The target was single-stranded DNA-binding protein from the Chryseobacterium group.

Target sequence: MSLRNKVTLIGHTGKEVEIFNYENGNKQATVSIATNDYYTKANGEKVEETQWHNLVAYGKTAEVMEKYMPKGKEIAIEGKLTYRSYDDKDGVKRMITEIRVEELVLLGSK

Starting nanobody (VHH), numbered sequentially like the target: QVQLVESGGGLVQPGRSLRLSCAASGYDISEWLMAWYRQAPGKQRELVASINELDDLQYADSVKGRFTISRDNGKNTVYLQMNSLKPEDTAVYYCNVPLLDYWGQGTQVTVSS

All structures and effects on binding described here came from computation rather than experiment.

The E53D mutation seemed to do nothing for predicted binding. Glu53, in the binder's CDR2, hydrogen bonded to the target's Tyr58, and aspartate kept that bond with a side chain one carbon shorter. Either acid apparently served in this setting, and the starting design was retained.

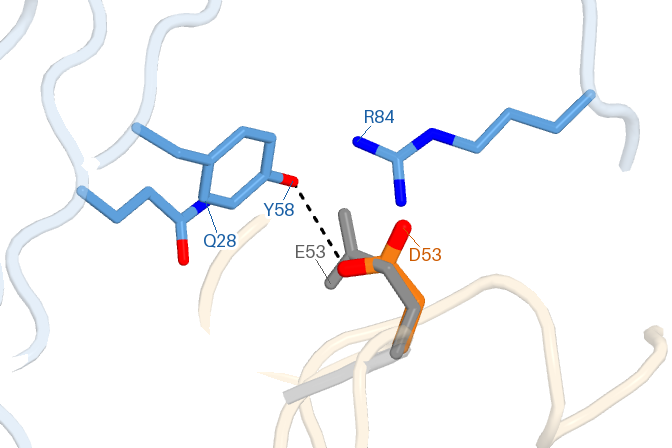
E53D near the target's Gln28, Tyr58 and Arg84, with the old side chain in gray, the new one in orange and target residues in blue. Each close-up shows one of several predicted models, with close polar atoms joined by dashes; some don't hold up in repeat predictions, and the text doesn't count them.

After G26A, the binder was predicted to lose affinity relative to the best design so far. Gly26 in CDR1 made a backbone-to-backbone hydrogen bond with the target's Asp87, and the alanine variant could not be placed reliably on the target. Glycine allows backbone angles that other residues resist, so even a methyl group may have disturbed this pairing.

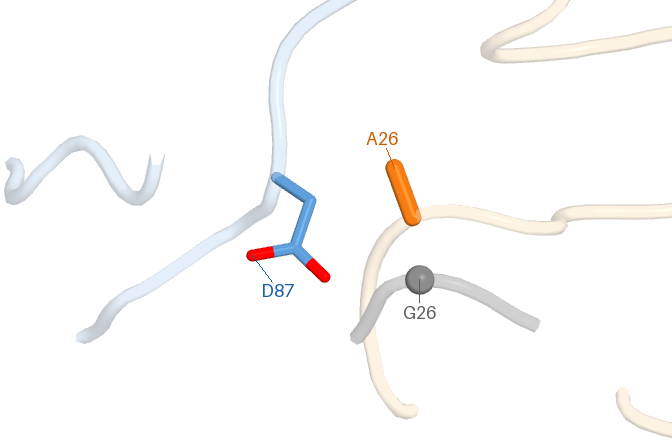
G26A beside the target's Asp87.

The N52M variant performed far worse in the predictions. Asn52 in CDR2 rested against the target's Tyr22 and hydrogen bonded to its Gln28. Methionine is longer and lacks the amide that made this bond, which may explain the loss, although the modelled complex was too uncertain to show new contacts.

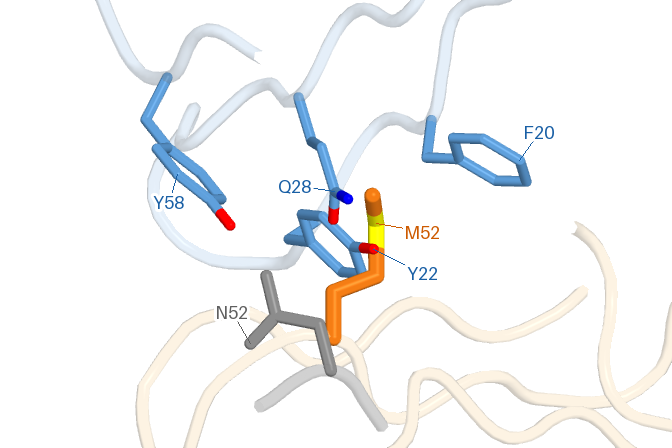
N52M laid onto the earlier design's pose, with the target's Phe20, Tyr22, Gln28 and Tyr58.

With N52L, the binder was expected to bind much less tightly, and again no dependable pose emerged. Leucine is close to asparagine in size, but cannot hydrogen bond to the target's Gln28. Together with the methionine result, this suggested that the site needed polarity as well as a fit against the target's Tyr22.

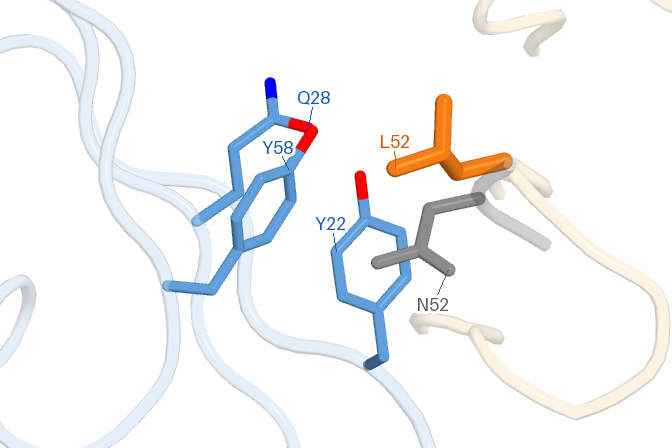
N52L with the target's Tyr22, Gln28 and Tyr58.

The Y102E variant was predicted to associate about as readily as the best design so far. Tyr102 in CDR3 lay against the target's Tyr86 and Lys89 and hydrogen bonded to the Lys89 backbone, whereas glutamate made no lasting contact. The binder's Leu100 picked up the target's Ile96, while its Glu31 and Glu53 lost contacts. The tyrosine appeared dispensable, but replacing it brought no advantage, so it stayed.

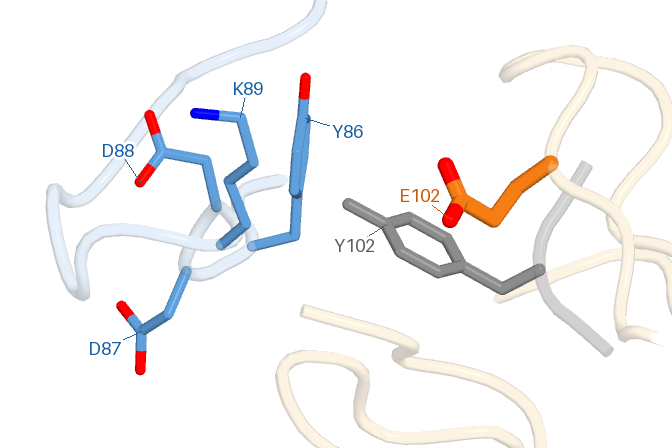
Y102E near the target's Tyr86, Asp87, Asp88 and Lys89.

Under E31R, the modelled interaction was disfavoured. Glu31 in CDR1 leaned on the target's Arg84 and hydrogen bonded to it through its own backbone. The arginine variant had no trustworthy pose, but putting a positive charge beside another arginine was a plausible cause.

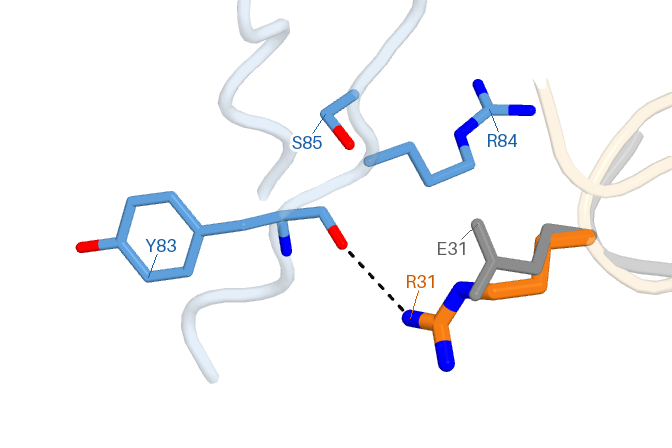
E31R with the target's Tyr83, Arg84 and Ser85.

The D56G mutation seemed to hurt predicted binding. Asp56 in CDR2 touched the target's Tyr22 and Asn26 and hydrogen bonded to the latter. Glycine left the binder's placement uncertain, perhaps because it removed the side chain behind those contacts and made the loop more flexible.

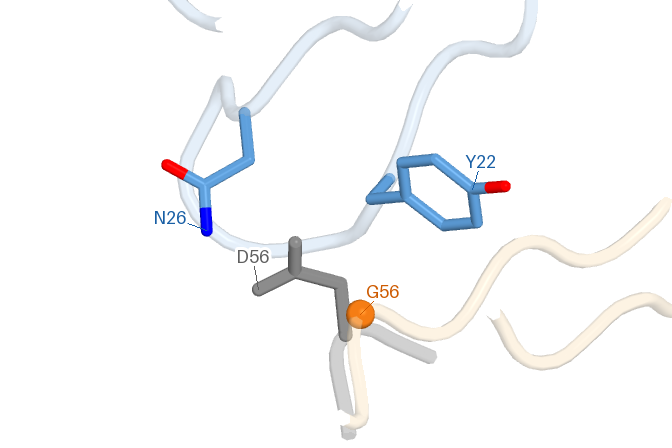
D56G beside the target's Tyr22 and Asn26.

After Y59K, computed affinity stayed about level with the best design so far. Tyr59 in CDR2 sat against the target's Glu23, and lysine did likewise, but the salt bridge from the binder's framework Lys64 to Glu23 disappeared. A further positive charge near this acid offered no net benefit, and the mutation was not kept.

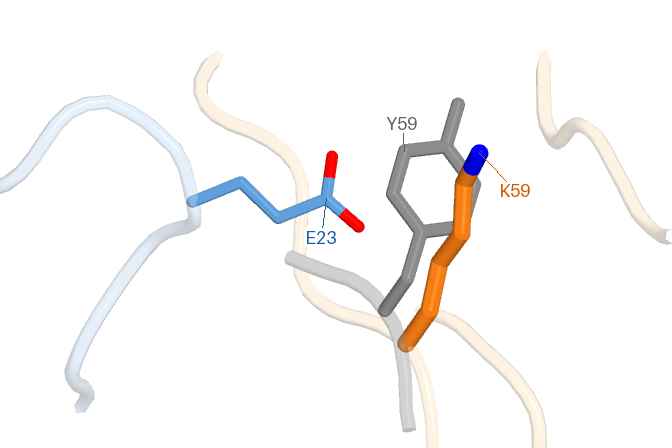
Y59K next to the target's Glu23.

The G26T variant performed worse in the predictions. As with alanine, the complex was too poorly defined to tell whether the backbone bond to the target's Asp87 survived. Threonine branches close to the backbone and restricts it, so the result fitted the idea that this part of CDR1 needed glycine's freedom.

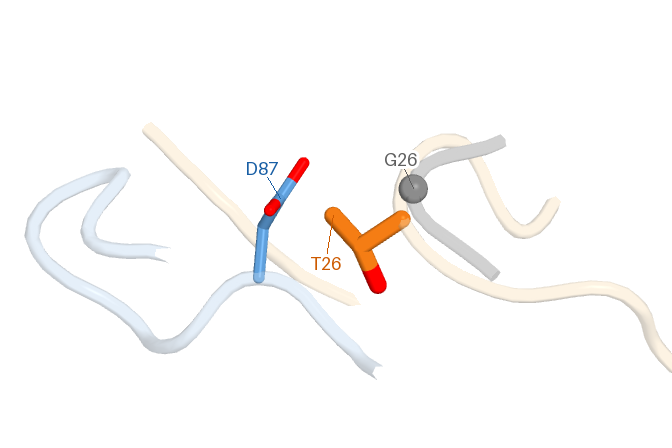
G26T beside the target's Asp87.

With G26N/N52A, the binder was expected to bind far less tightly. The mutations replaced both the glycine paired with the target's Asp87 and the amide bonded to its Gln28, and no reliable pose was found. Both positions had been sensitive on their own, so the loss could not be assigned to either mutation.

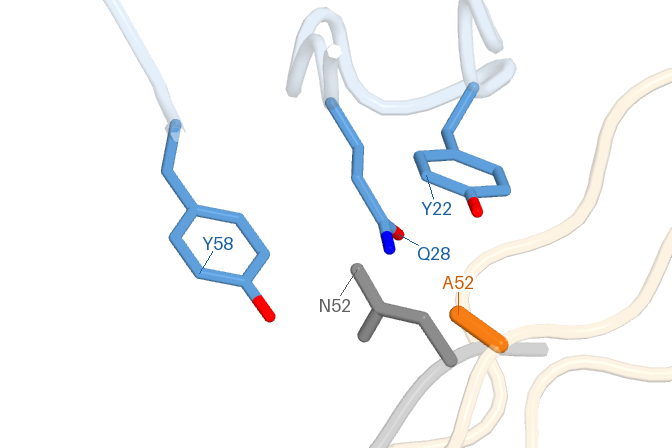
The N52A mutation of G26N/N52A, with the target's Tyr22, Gln28 and Tyr58.

The W32Y variant was predicted to associate much more readily, and it became the best design so far. Trp32 in CDR1 had lain across the target's Arg84, Tyr86 and Ile96. Tyrosine kept only Arg84 of these, but added a hydrogen bond to the backbone of the target's Ser85. A smaller ring with a polar tip may have let the binder seat better.

The rest of the interface shifted too. The binder's Gln1 formed a backbone bond with the target's Asp88, its Gln58 reached Phe20 and its Leu99 reached Asn54. Meanwhile, the binder's Glu53 and Leu54 left the target's Tyr58, and its Tyr102 left Tyr86.

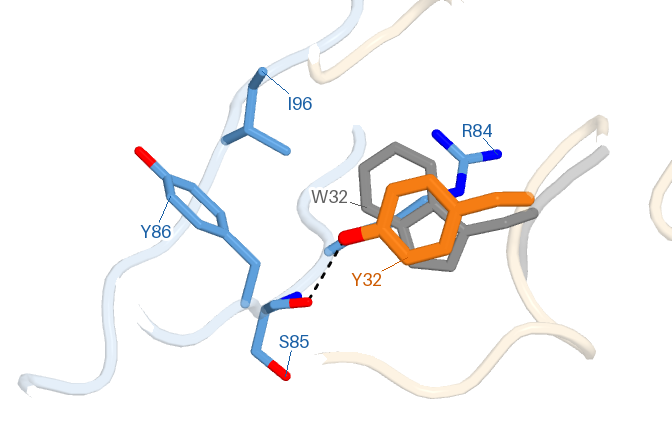
W32Y with the target's Arg84, Ser85, Tyr86 and Ile96.

Under Q58Y, now tested on top of W32Y, the modelled interaction was strongly disfavoured. Gln58 in CDR2 fitted along the target's Phe20, Asn21 and Tyr22. The tyrosine variant could not be positioned with confidence, possibly because a bulky, rigid ring had too little room against this strand.

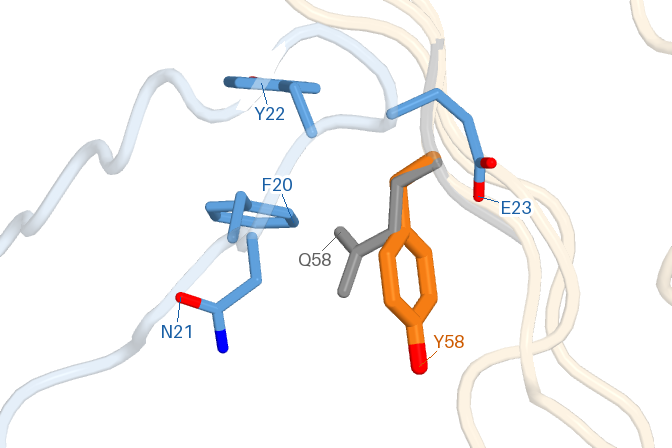
Q58Y along the target's Phe20, Asn21, Tyr22 and Glu23.

The E53D mutation, tried again with W32Y present, seemed to help predicted binding and was carried forward. The binder's Glu53 now formed a salt bridge with the target's Arg84, and aspartate preserved it. The shorter, less flexible acid may have held that bridge at a lower cost in lost motion. The same mutation had been neutral when its partner was the target's Tyr58, so its value apparently depended on the surrounding interface.

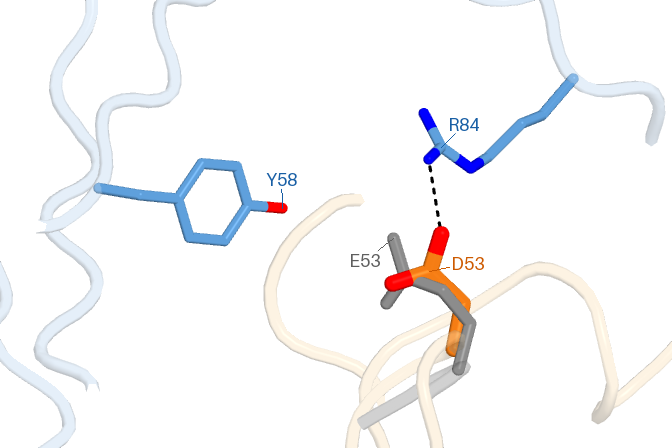
E53D in the W32Y background, with the target's Tyr58 and Arg84.

After Y27W, predicted affinity fell far below that of the best design so far, W32Y/E53D. Tyr27 in CDR1 rested on the target's Tyr86, and so did tryptophan. The binder even gained contacts elsewhere, from Asp56 to the target's Asn26 and from Pro98 to its Phe20. The contacts did not explain the loss, though the larger ring may have strained the loop.

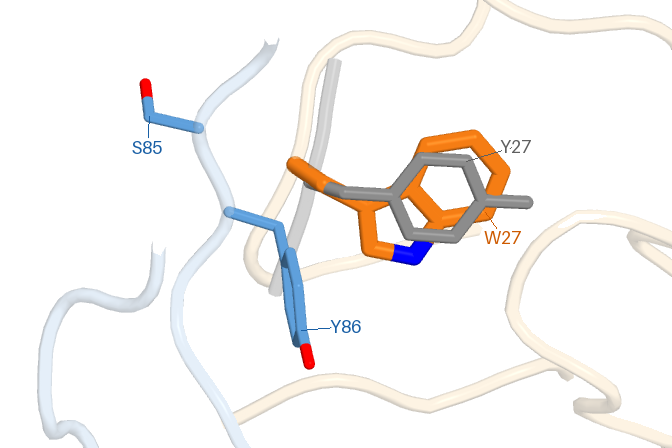
Y27W beside the target's Ser85 and Tyr86.

The L100V variant performed far worse in the predictions. Leu100 in CDR3 lay against the target's Tyr86 and Ile96. Valine still touched both, but the binder's Val2 lost its hold on Tyr86, while its Asp56 gained contact with the target's Asn26. The shorter side chain probably filled this hydrophobic patch less well and loosened the cluster around Tyr86.

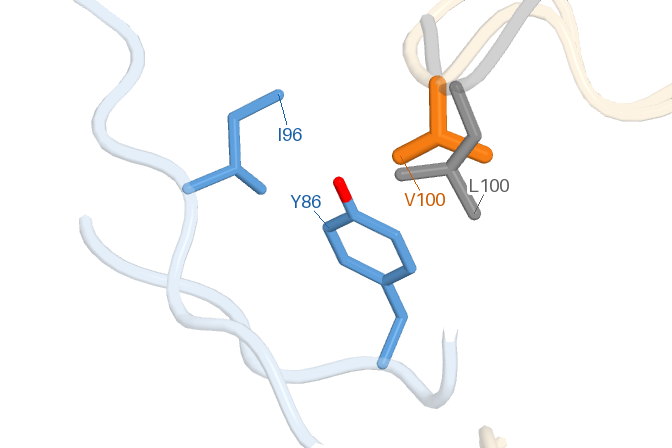
L100V against the target's Tyr86 and Ile96.

With Y27K, the binder was expected to bind much less tightly. A flexible, charged chain replaced the ring that met the target's Tyr86, and no credible pose remained. Since tryptophan had also done badly, the position seemed to need tyrosine's particular size and shape rather than just any aromatic or long side chain.

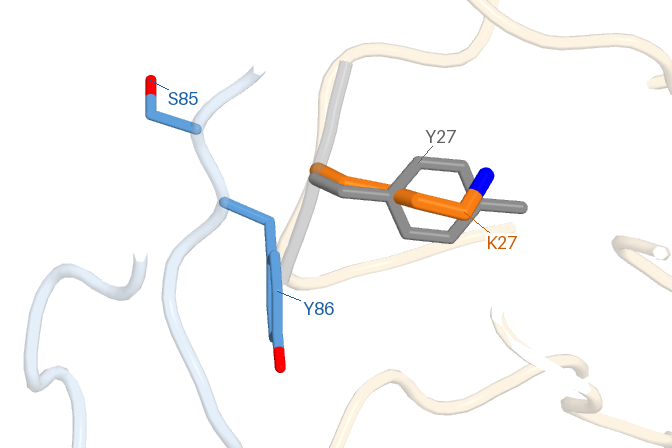
Y27K beside the target's Ser85 and Tyr86.

The L99S variant was predicted to associate far less readily. Leu99 in CDR3 covered the target's Asn54, Ile96 and Glu98, whereas serine only grazed its Arg84. The binder's Glu31 and Asp53 also lost their bonds to Arg84, and its framework Tyr37 lost a hydrogen bond to the target's Glu18. New contacts from the binder's Leu54, Asp56 and Tyr102 did not compensate. Leucine's bulk probably both covered this surface and steadied the contacts around it.

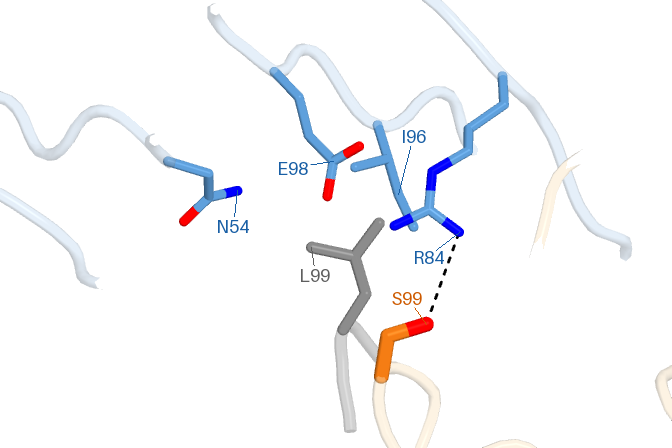
L99S with the target's Asn54, Arg84, Ile96 and Glu98.

Under L33A, the modelled interaction was heavily disfavoured. Leu33 in CDR1 pressed against the target's Phe20, and alanine made no persistent contact. The binder's Gln1, Tyr37 and Asn52 lost hydrogen bonds to the target's Asp88, Glu18 and Tyr22 respectively, although its Leu54 and Asp56 gained contacts. Trimming the leucine likely left a gap beside the Phe20 ring and let the binder shift.

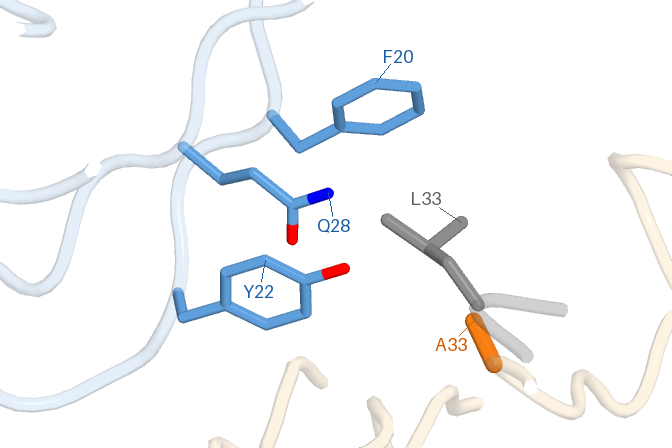
L33A near the target's Phe20, Tyr22 and Gln28.

The Q58G/P98V pair seemed to help predicted binding and was kept. Gln58 in CDR2 had lain along the target's Phe20, Asn21 and Tyr22 and hydrogen bonded to the Asn21 backbone, while glycine only brushed that stretch. In CDR3, Pro98 had hardly reached the target's Glu18 and Phe20, but valine sat against Phe20, as did the binder's framework Leu47.

The binder's Tyr59 lost a backbone hydrogen bond to the target's Glu23, and its Lys64 lost the salt bridge there. Better hydrophobic cover of Phe20 may have outweighed these losses, but neither mutation was tested alone, so neither could take the credit.

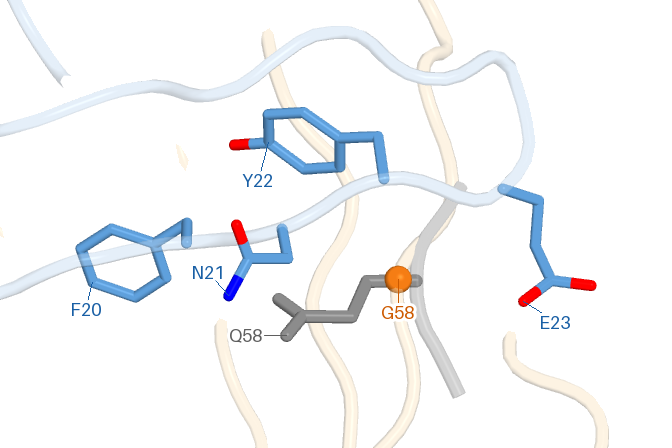
The Q58G mutation of Q58G/P98V, with the target's Phe20, Asn21, Tyr22 and Glu23.

The best design overall was W32Y/E53D/Q58G/P98V. It had a confidently modelled interface and was predicted to bind far better than the starting nanobody.

Final sequence: QVQLVESGGGLVQPGRSLRLSCAASGYDISEYLMAWYRQAPGKQRELVASINDLDDLGYADSVKGRFTISRDNGKNTVYLQMNSLKPEDTAVYYCNVVLLDYWGQGTQVTVSS

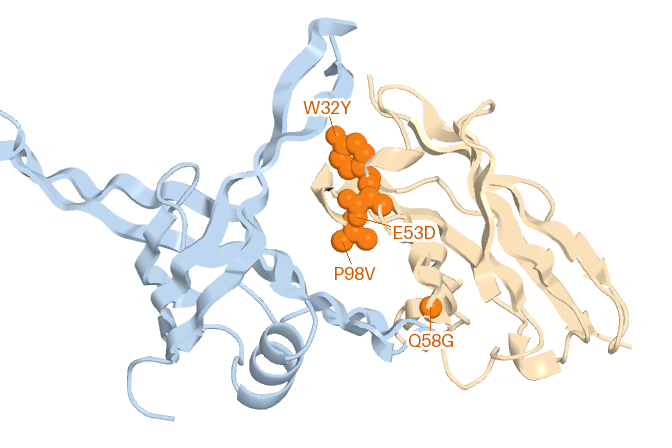
The whole final complex, with the target in pale blue, the binder in pale orange and the side chains that differ from the start as orange spheres.

For this target, the predictions favoured well-fitted hydrophobic side chains over its exposed aromatic and aliphatic residues. The binder's Leu33, Leu47 and Val98 surrounded the target's Phe20. Its Val2, Tyr27 and Leu100 gathered around Tyr86, and its Leu99 and Leu100 covered Ile96. Leucine was preferred to the smaller residues tried at 33, 99 and 100, and tyrosine was preferred to tryptophan at both 27 and 32.

They also favoured specific polar partners beside those patches. Around the target's Arg84, the binder did best with Glu31, the short acid Asp53, and Tyr32 bonding to the Ser85 backbone. Near the target's Tyr22, Asn26 and Gln28, it needed the compact polar side chains of Asn52 and Asp56, while Gly26 suited the backbone pairing with the target's Asp87.

The changes to avoid, going by these predictions, were a side chain at binder position 26, a positive charge at 31, a nonpolar residue at 52, glycine at 56 and a bulky ring at 58. Positions 59 and 102 each tolerated the one substitution tried, and the salt bridge to the target's Glu23 appeared expendable.